User: The target is a DUF4880 domain-containing protein from Variovorax, possibly just one domain of it.

Target sequence: MKRDEPVMRTLVPEECIRTAASLFACVHASPSLQNAEQLAQWLGKDPCHLRALDIALAEWGLAQSGHPVGNVPGA

Starting minibinder, 70 residues: SRRREVRRLIRELERLMRAAGPSESLVRLVRDIMQQIAAESPHGPERIKIMIDLYRNIAREERRRAAAAN

Backbone model:
Amino acid sequence: MKRDEPVMRTLVPEECIRTAASLFACVHASPSLQNAEQLAQWLGKDPCHLRALDIALAEWGLAQSGHPVGNVPGA
Amino acid sequence: SRRREVRRLIRELERLMRAAGPSESLVRLVRDIMQQIAAESPHGPERIKIMIDLYRNIAREERRRAAAAN
């Protein structure tokens, strides 16, 4: 019935990636120790959140450079 | 050397965070997070540079707030 019950290939739900991106964007747009602490505390709650931040930062870096998202061999 | 660049960037980040005034426990948490990202991602230096820029902005804002609160 459920798709991924035997093997958990992906431990980073999309919701976590969105939350990481939102927390990072908040600190970036409104720099403060309070916003930075909020991001760091969230990251400490679950190891999965660290991976989510790495994904969110990768996407942020690509958006800033104007390059396509993801691994594109023929770009 | 990417490993040496990562180490140098993490030390710079720690210095910026301490200058901005967060607690030592927060500094250690962020350092550990960046070290783990750098170990697992080939783009570790880019991730750390983003965080360095973030904390430079925080330090600037905290200085402005401290001056305005006089």

What is the site like?

Advisor: It is mostly helical. The target offers nonpolar side chains such as F24, L33, L50 and L57, charged ones at E37, R51 and D54, and a loop containing P31 and S32. All structures and outcomes here are computed rather than measured. Each design mutates the best binder so far, called the reference, and is compared with it.

User: How does P22A alter the way the binder recognises the target?

Advisor: Predicted recognition improves greatly. The starting binder has no reliable placement on the target, whereas this design docks with loop residue A22 grazing target L33. So light a contact explains little, but removing proline may free the loop to adopt a better shape. P22A is carried forward.

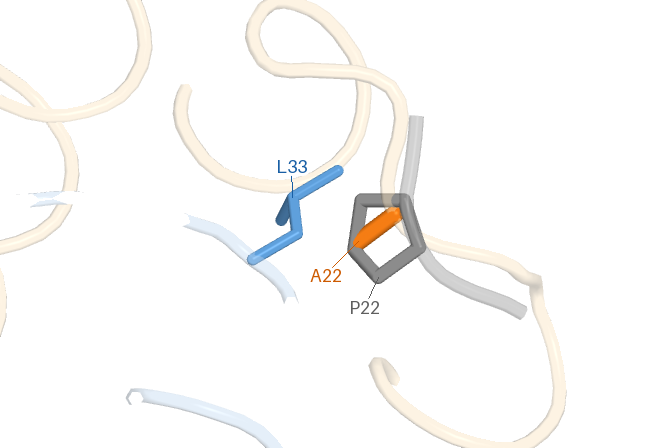
P22A beside target L33, with the old side chain gray, the new one orange and the target blue. Throughout, dashed lines are the polar contacts of just the one model drawn; the text follows the consensus of the predictions, so the two can differ.

User: Does G21N strengthen or weaken the complex?

Advisor: It does neither appreciably in the prediction. Glycine and asparagine both just brush target L33 from the loop, although binder R47 loses its hydrogen bond to the target's D54 backbone. The reference keeps G21.

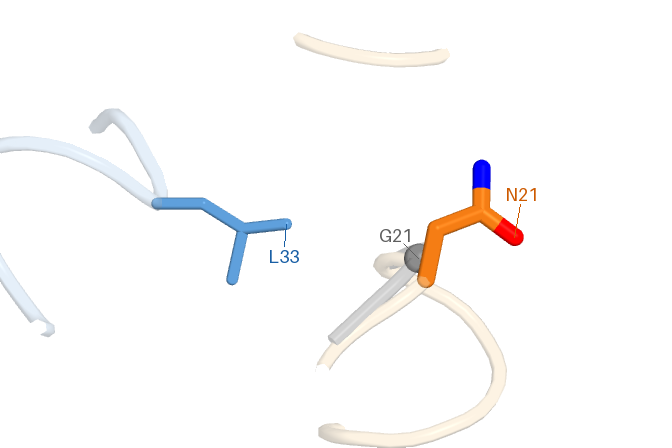
G21N with target L33.

User: How does L29Y stack up against the reference on binding?

Advisor: It is predicted to fall behind. On binder helix 2, L29 rests against target A40. Tyrosine keeps that contact and adds hydrogen bonds to the backbone of target A40 and G44, so the contacts don't explain the decline. L29 stays.

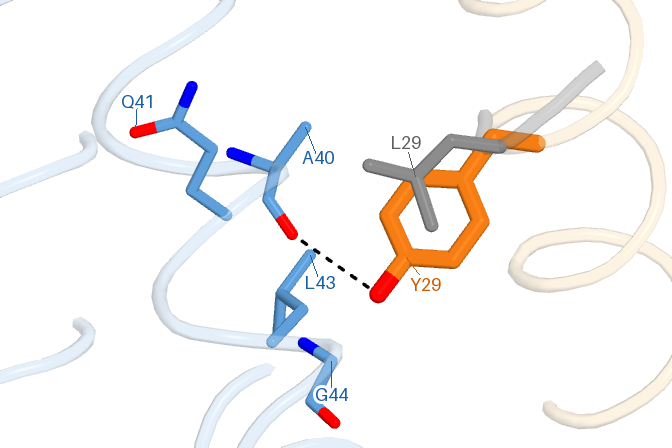
L29Y with target A40, Q41, L43 and G44.

User: What do L26K and E61H together do to recognition?

Advisor: Modelled recognition worsens sharply, and neither is kept. On helix 2, lysine lies against target Q41, where leucine meets E37. On helix 3, histidine turns a faint contact with target P31 into packing and a backbone hydrogen bond. Either mutation could be responsible.

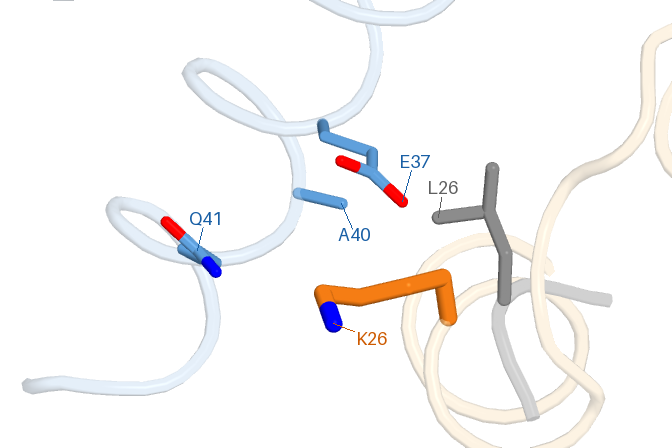
L26K with target E37, A40 and Q41.

User: Does E61R make the complex stronger or weaker?

Advisor: Much weaker, by prediction. Glutamate skims target P31, arginine skims S30 and P31, and binder I37 gains contact with target L53. These small shifts don't account for the loss, though removing the negative charge may matter. E61 stays.

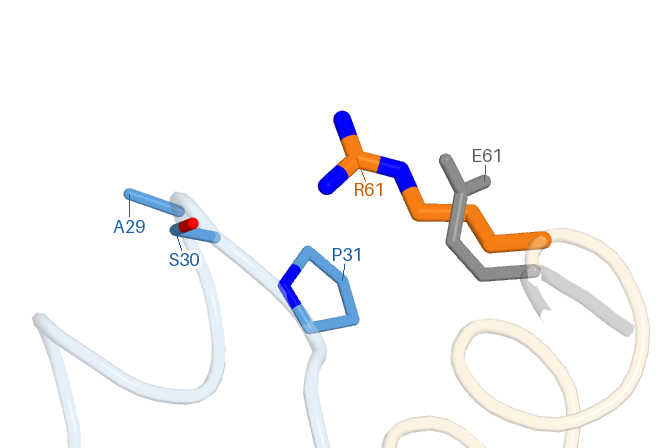
E61R with target A29, S30 and P31.

User: Where does the design with I37V and E40K stand against the reference?

Advisor: Behind it in predicted binding, so both helix 2 mutations are dropped. Shortening I37 removes its light contacts with target L50, L53 and D54. E40 forms a salt bridge with target R51, whereas lysine puts a like charge beside it. Lost contact and repulsion are both plausible causes.

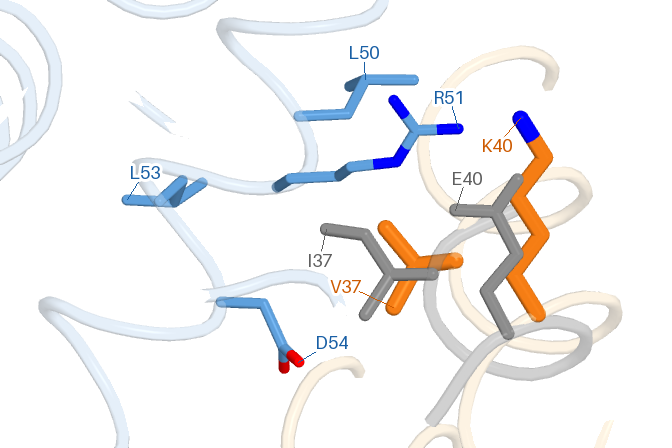
I37V and E40K with target L50, R51, L53 and D54.

User: How does I58T affect recognition?

Advisor: Predicted recognition becomes far worse. From helix 3, I58 nestles against target P31, S32 and L33, and with threonine the binder has no dependable docked position. This patch probably needs a nonpolar partner, and burying a hydroxyl can be costly. Threonine is not kept.

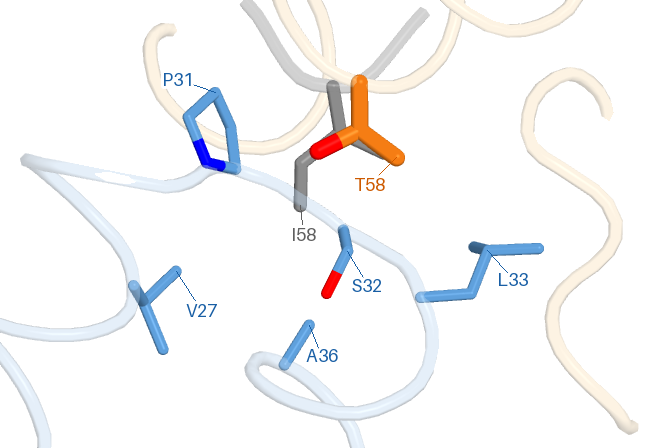
I58T with target V27, P31, S32, L33 and A36.

User: Do Y55W and I58V together strengthen or weaken the complex?

Advisor: They strengthen the modelled complex, and both enter the reference. On helix 3, Y55 contacts target A36, while the larger tryptophan also reaches L33. Valine gives up target L33 but remains a nonpolar partner for P31 and S32. Binder M51 gains packing against target F24 and L57, as does binder E62 against target L33. Neither mutation can be credited alone.

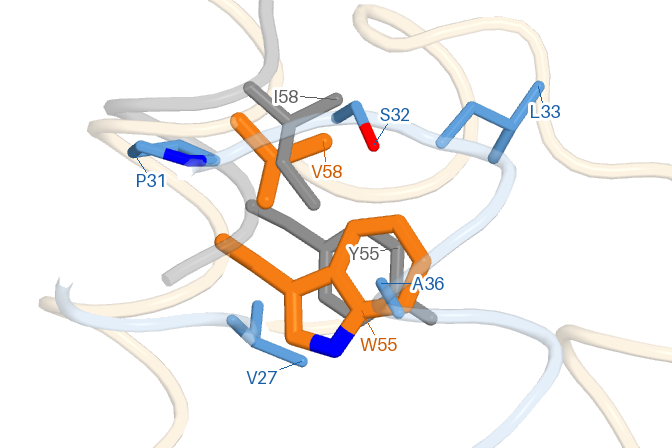
Y55W and I58V with target V27, P31, S32, L33 and A36.

User: How does L26R with E46V compare with the reference?

Advisor: Its expected binding is far behind. Arginine keeps leucine's contact with target E37 and extends to Q41, while position 46 on helix 3 has no lasting contact either way. Binder L29 and I37 gain packing, but binder S41 loses its hydrogen bond to target D54. The two mutations' effects can't be separated, and neither is kept.

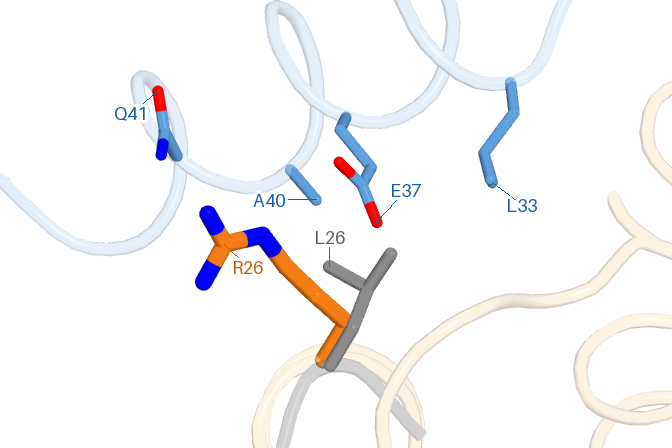
L26R with target L33, E37, A40 and Q41.

User: How does A22Y change recognition?

Advisor: It worsens greatly in the prediction. Tyrosine presses on target L33, which alanine only grazes, but binder W55 loses that same residue. Other contacts rearrange, with binder I50 leaving target L57. A ring in this loop may compete with W55 and shift the binder. A22 stays.

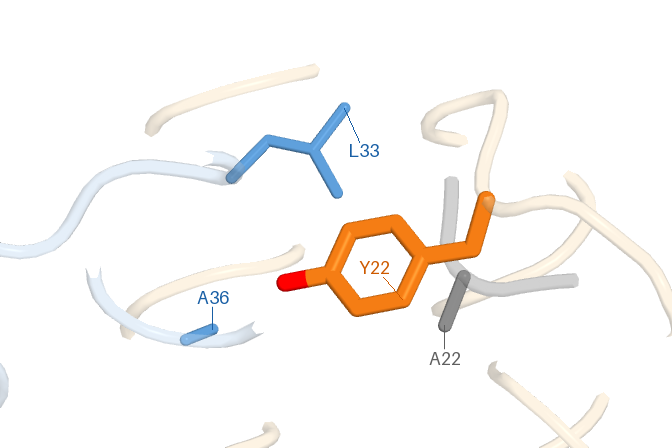
A22Y with target L33 and A36.

User: Is the complex stronger or weaker with E62Y?

Advisor: It is predicted to be much weaker. On helix 3, E62 lies against target L33 and hydrogen-bonds to its backbone, while tyrosine makes no stable contact. Helix 2 gains packing, but binder M51 loses target F24 and binder R47 loses its bond to the target's D54 backbone. Glutamate seems to anchor this end of the helix, and it stays.

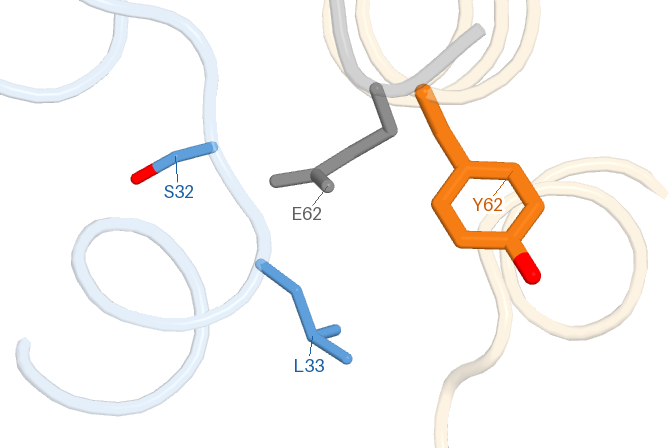
E62Y with target S32 and L33.

User: How do E46W and R65Y together stack up against the reference?

Advisor: They trail it in computed binding. On helix 3, tryptophan reaches target L57, A58 and G61 from a previously unengaged position, while tyrosine loses arginine's slight touch on target S32. Around target D54, binder R47 gains packing, but I37 loses its contact and S41 its hydrogen bond. Which mutation costs more is unclear, and both are dropped.

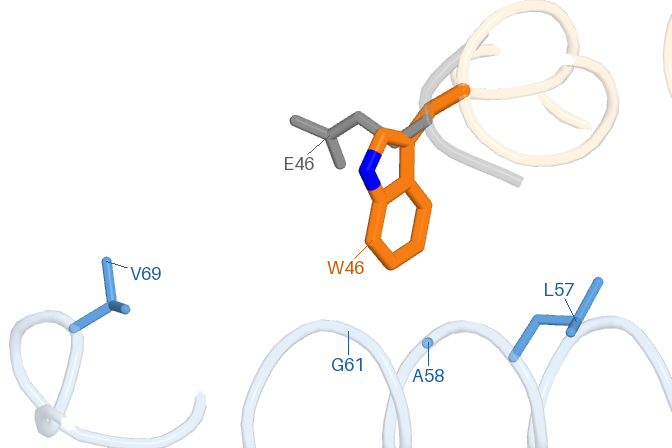
E46W with target L57, A58, G61 and V69.

User: What happens to recognition with A20L and E62V?

Advisor: Predicted recognition falls steeply, so neither is kept. On helix 1, leucine only brushes target L33, as alanine does. Valine loses glutamate's packing and backbone hydrogen bond there, and contacts shift elsewhere. That echoes E62Y and fits an anchoring role for E62, though A20L may contribute.

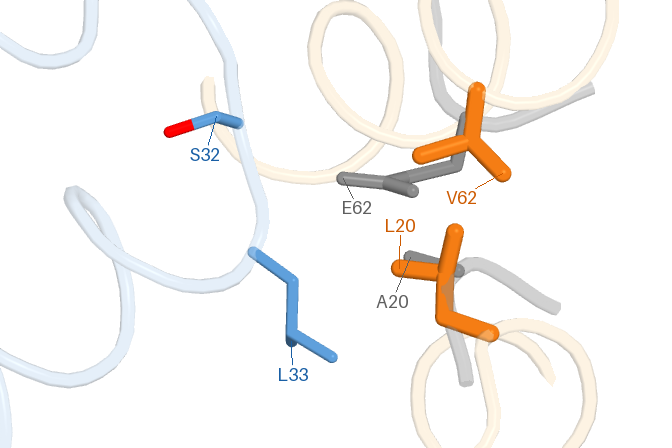
A20L and E62V with target S32 and L33.

User: Does L26Y strengthen or weaken the complex?

Advisor: It greatly weakens the predicted complex. Tyrosine sits against target E37 just as leucine does, but the hydrogen bond from binder S41 to target D54 disappears. A larger side chain here may nudge the binder out of position, which would also fit the lysine and arginine designs. L26 stays.

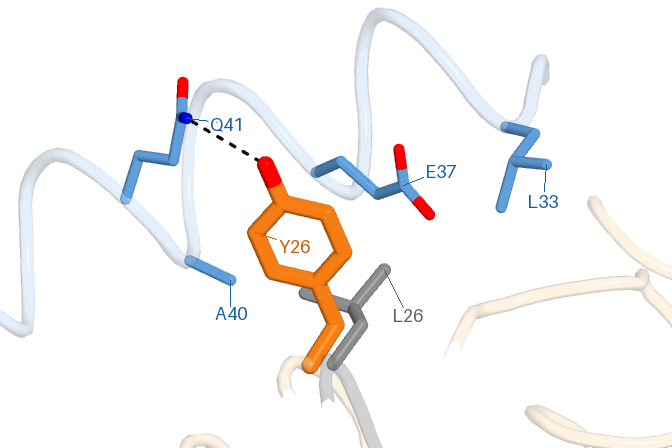
L26Y with target L33, E37, A40 and Q41.

User: Where does L54Q stand relative to the reference?

Advisor: Behind it in modelled binding. On helix 3, L54 fits against target F24, V27 and H28. Glutamine keeps the F24 and V27 contacts and bonds to the F24 backbone, but loses H28. This largely nonpolar patch probably suits leucine better than an amide, and L54 stays.

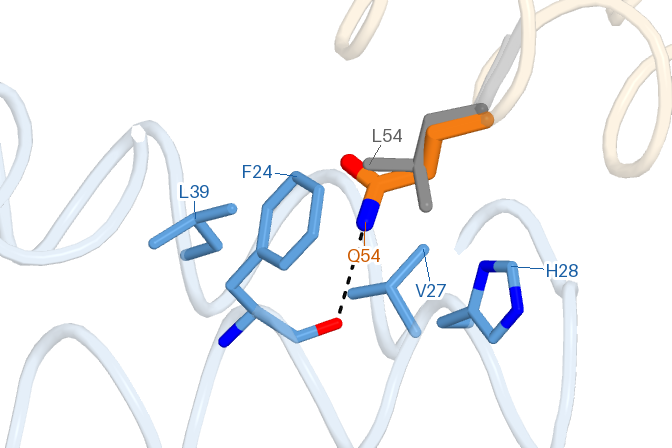
L54Q with target F24, V27, H28 and L39.

User: How does A22F alter recognition?

Advisor: Computed recognition is far worse. Phenylalanine makes fuller contact with target L33 than alanine does, but despite some new packing elsewhere, binder W55 and I50 again lose target L33 and L57, respectively. The resemblance to A22Y points to ring bulk rather than tyrosine's hydroxyl. A22 stays.

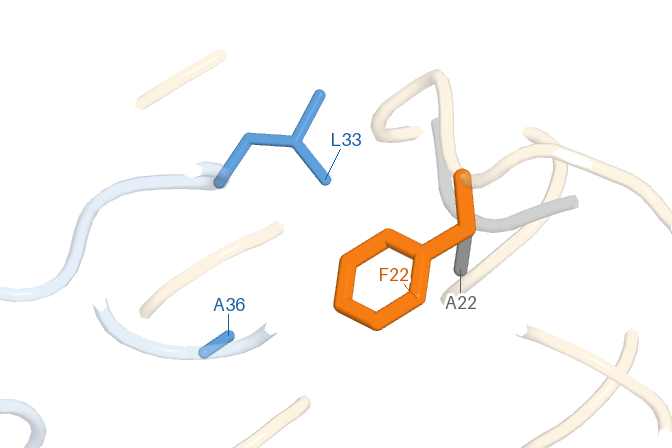
A22F with target L33 and A36.

User: Does I33Q make the complex stronger or weaker?

Advisor: Much stronger, by prediction. On helix 2, glutamine preserves isoleucine's packing against target L43 and L50 and adds a hydrogen bond to the target's A40 backbone. Binder I37 also shifts from target D54 to L50. The likely benefit is a polar bond gained without giving up the nonpolar contacts. I33Q joins the reference.

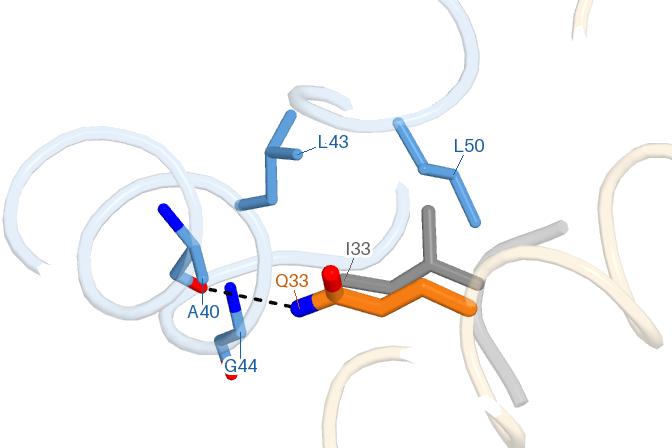
I33Q with target A40, L43, G44 and L50.

User: How does W55F stack up against the reference?

Advisor: Roughly level in predicted binding. The smaller ring keeps target A36 and loses L33, but binder A20 and V58 both close against that leucine, which may compensate. W55 stays.

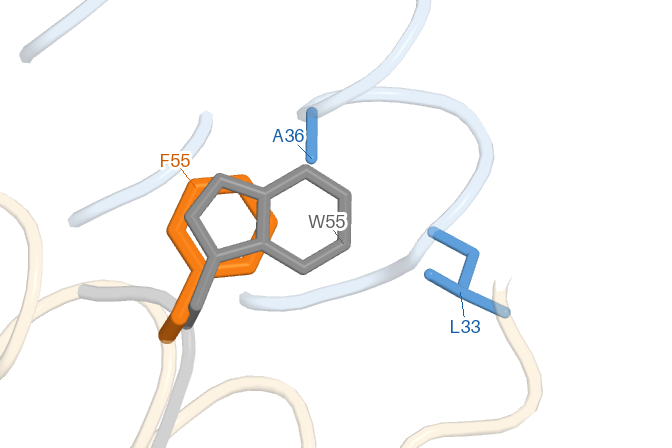
W55F with target L33 and A36.

User: Which design is best overall?

Advisor: The one carrying P22A, I33Q, Y55W and I58V. Its interface is confidently modelled, and its predicted binding is far better than the starting binder's.

Its sequence: SRRREVRRLIRELERLMRAAGASESLVRLVRDQMQQIAAESPHGPERIKIMIDLWRNVAREERRRAAAAN

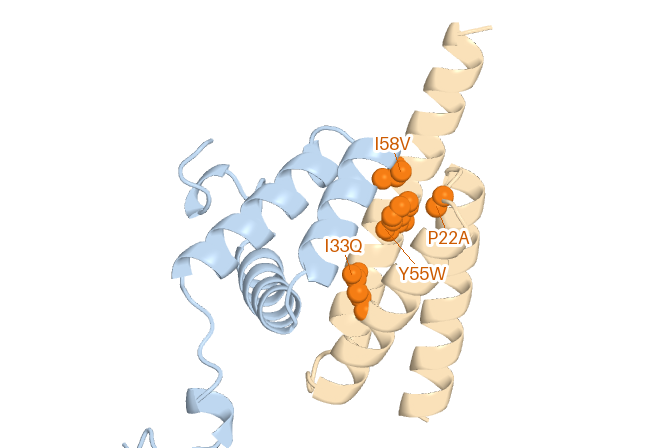
The final complex, with the target pale blue, the binder pale orange and side chains that differ from the start as orange spheres.

User: What does this target want from a binder?

Advisor: The predictions favor a nonpolar face on binder helix 3. I50, M51 and L54 gather around target F24, an aromatic ring at 55 covers target A36, and a branched nonpolar residue at 58 meets the target's P31 loop. Polar contacts flank this face, with binder E62 bonding to the target's L33 backbone, and binder S41 and R47 to target D54.

On helix 2, they favor leucines at 26 and 29, and a glutamine at 33 that both packs and bonds to the target's backbone. Binder loop position 22 does best with alanine.

They disfavor proline or bulky rings at binder position 22, tyrosine at 26 or 29, polar replacements at 54 or 58, arginine at 61 and loss of glutamate at 62. A positive charge facing target R51 is also suspect, though it appears only alongside another mutation.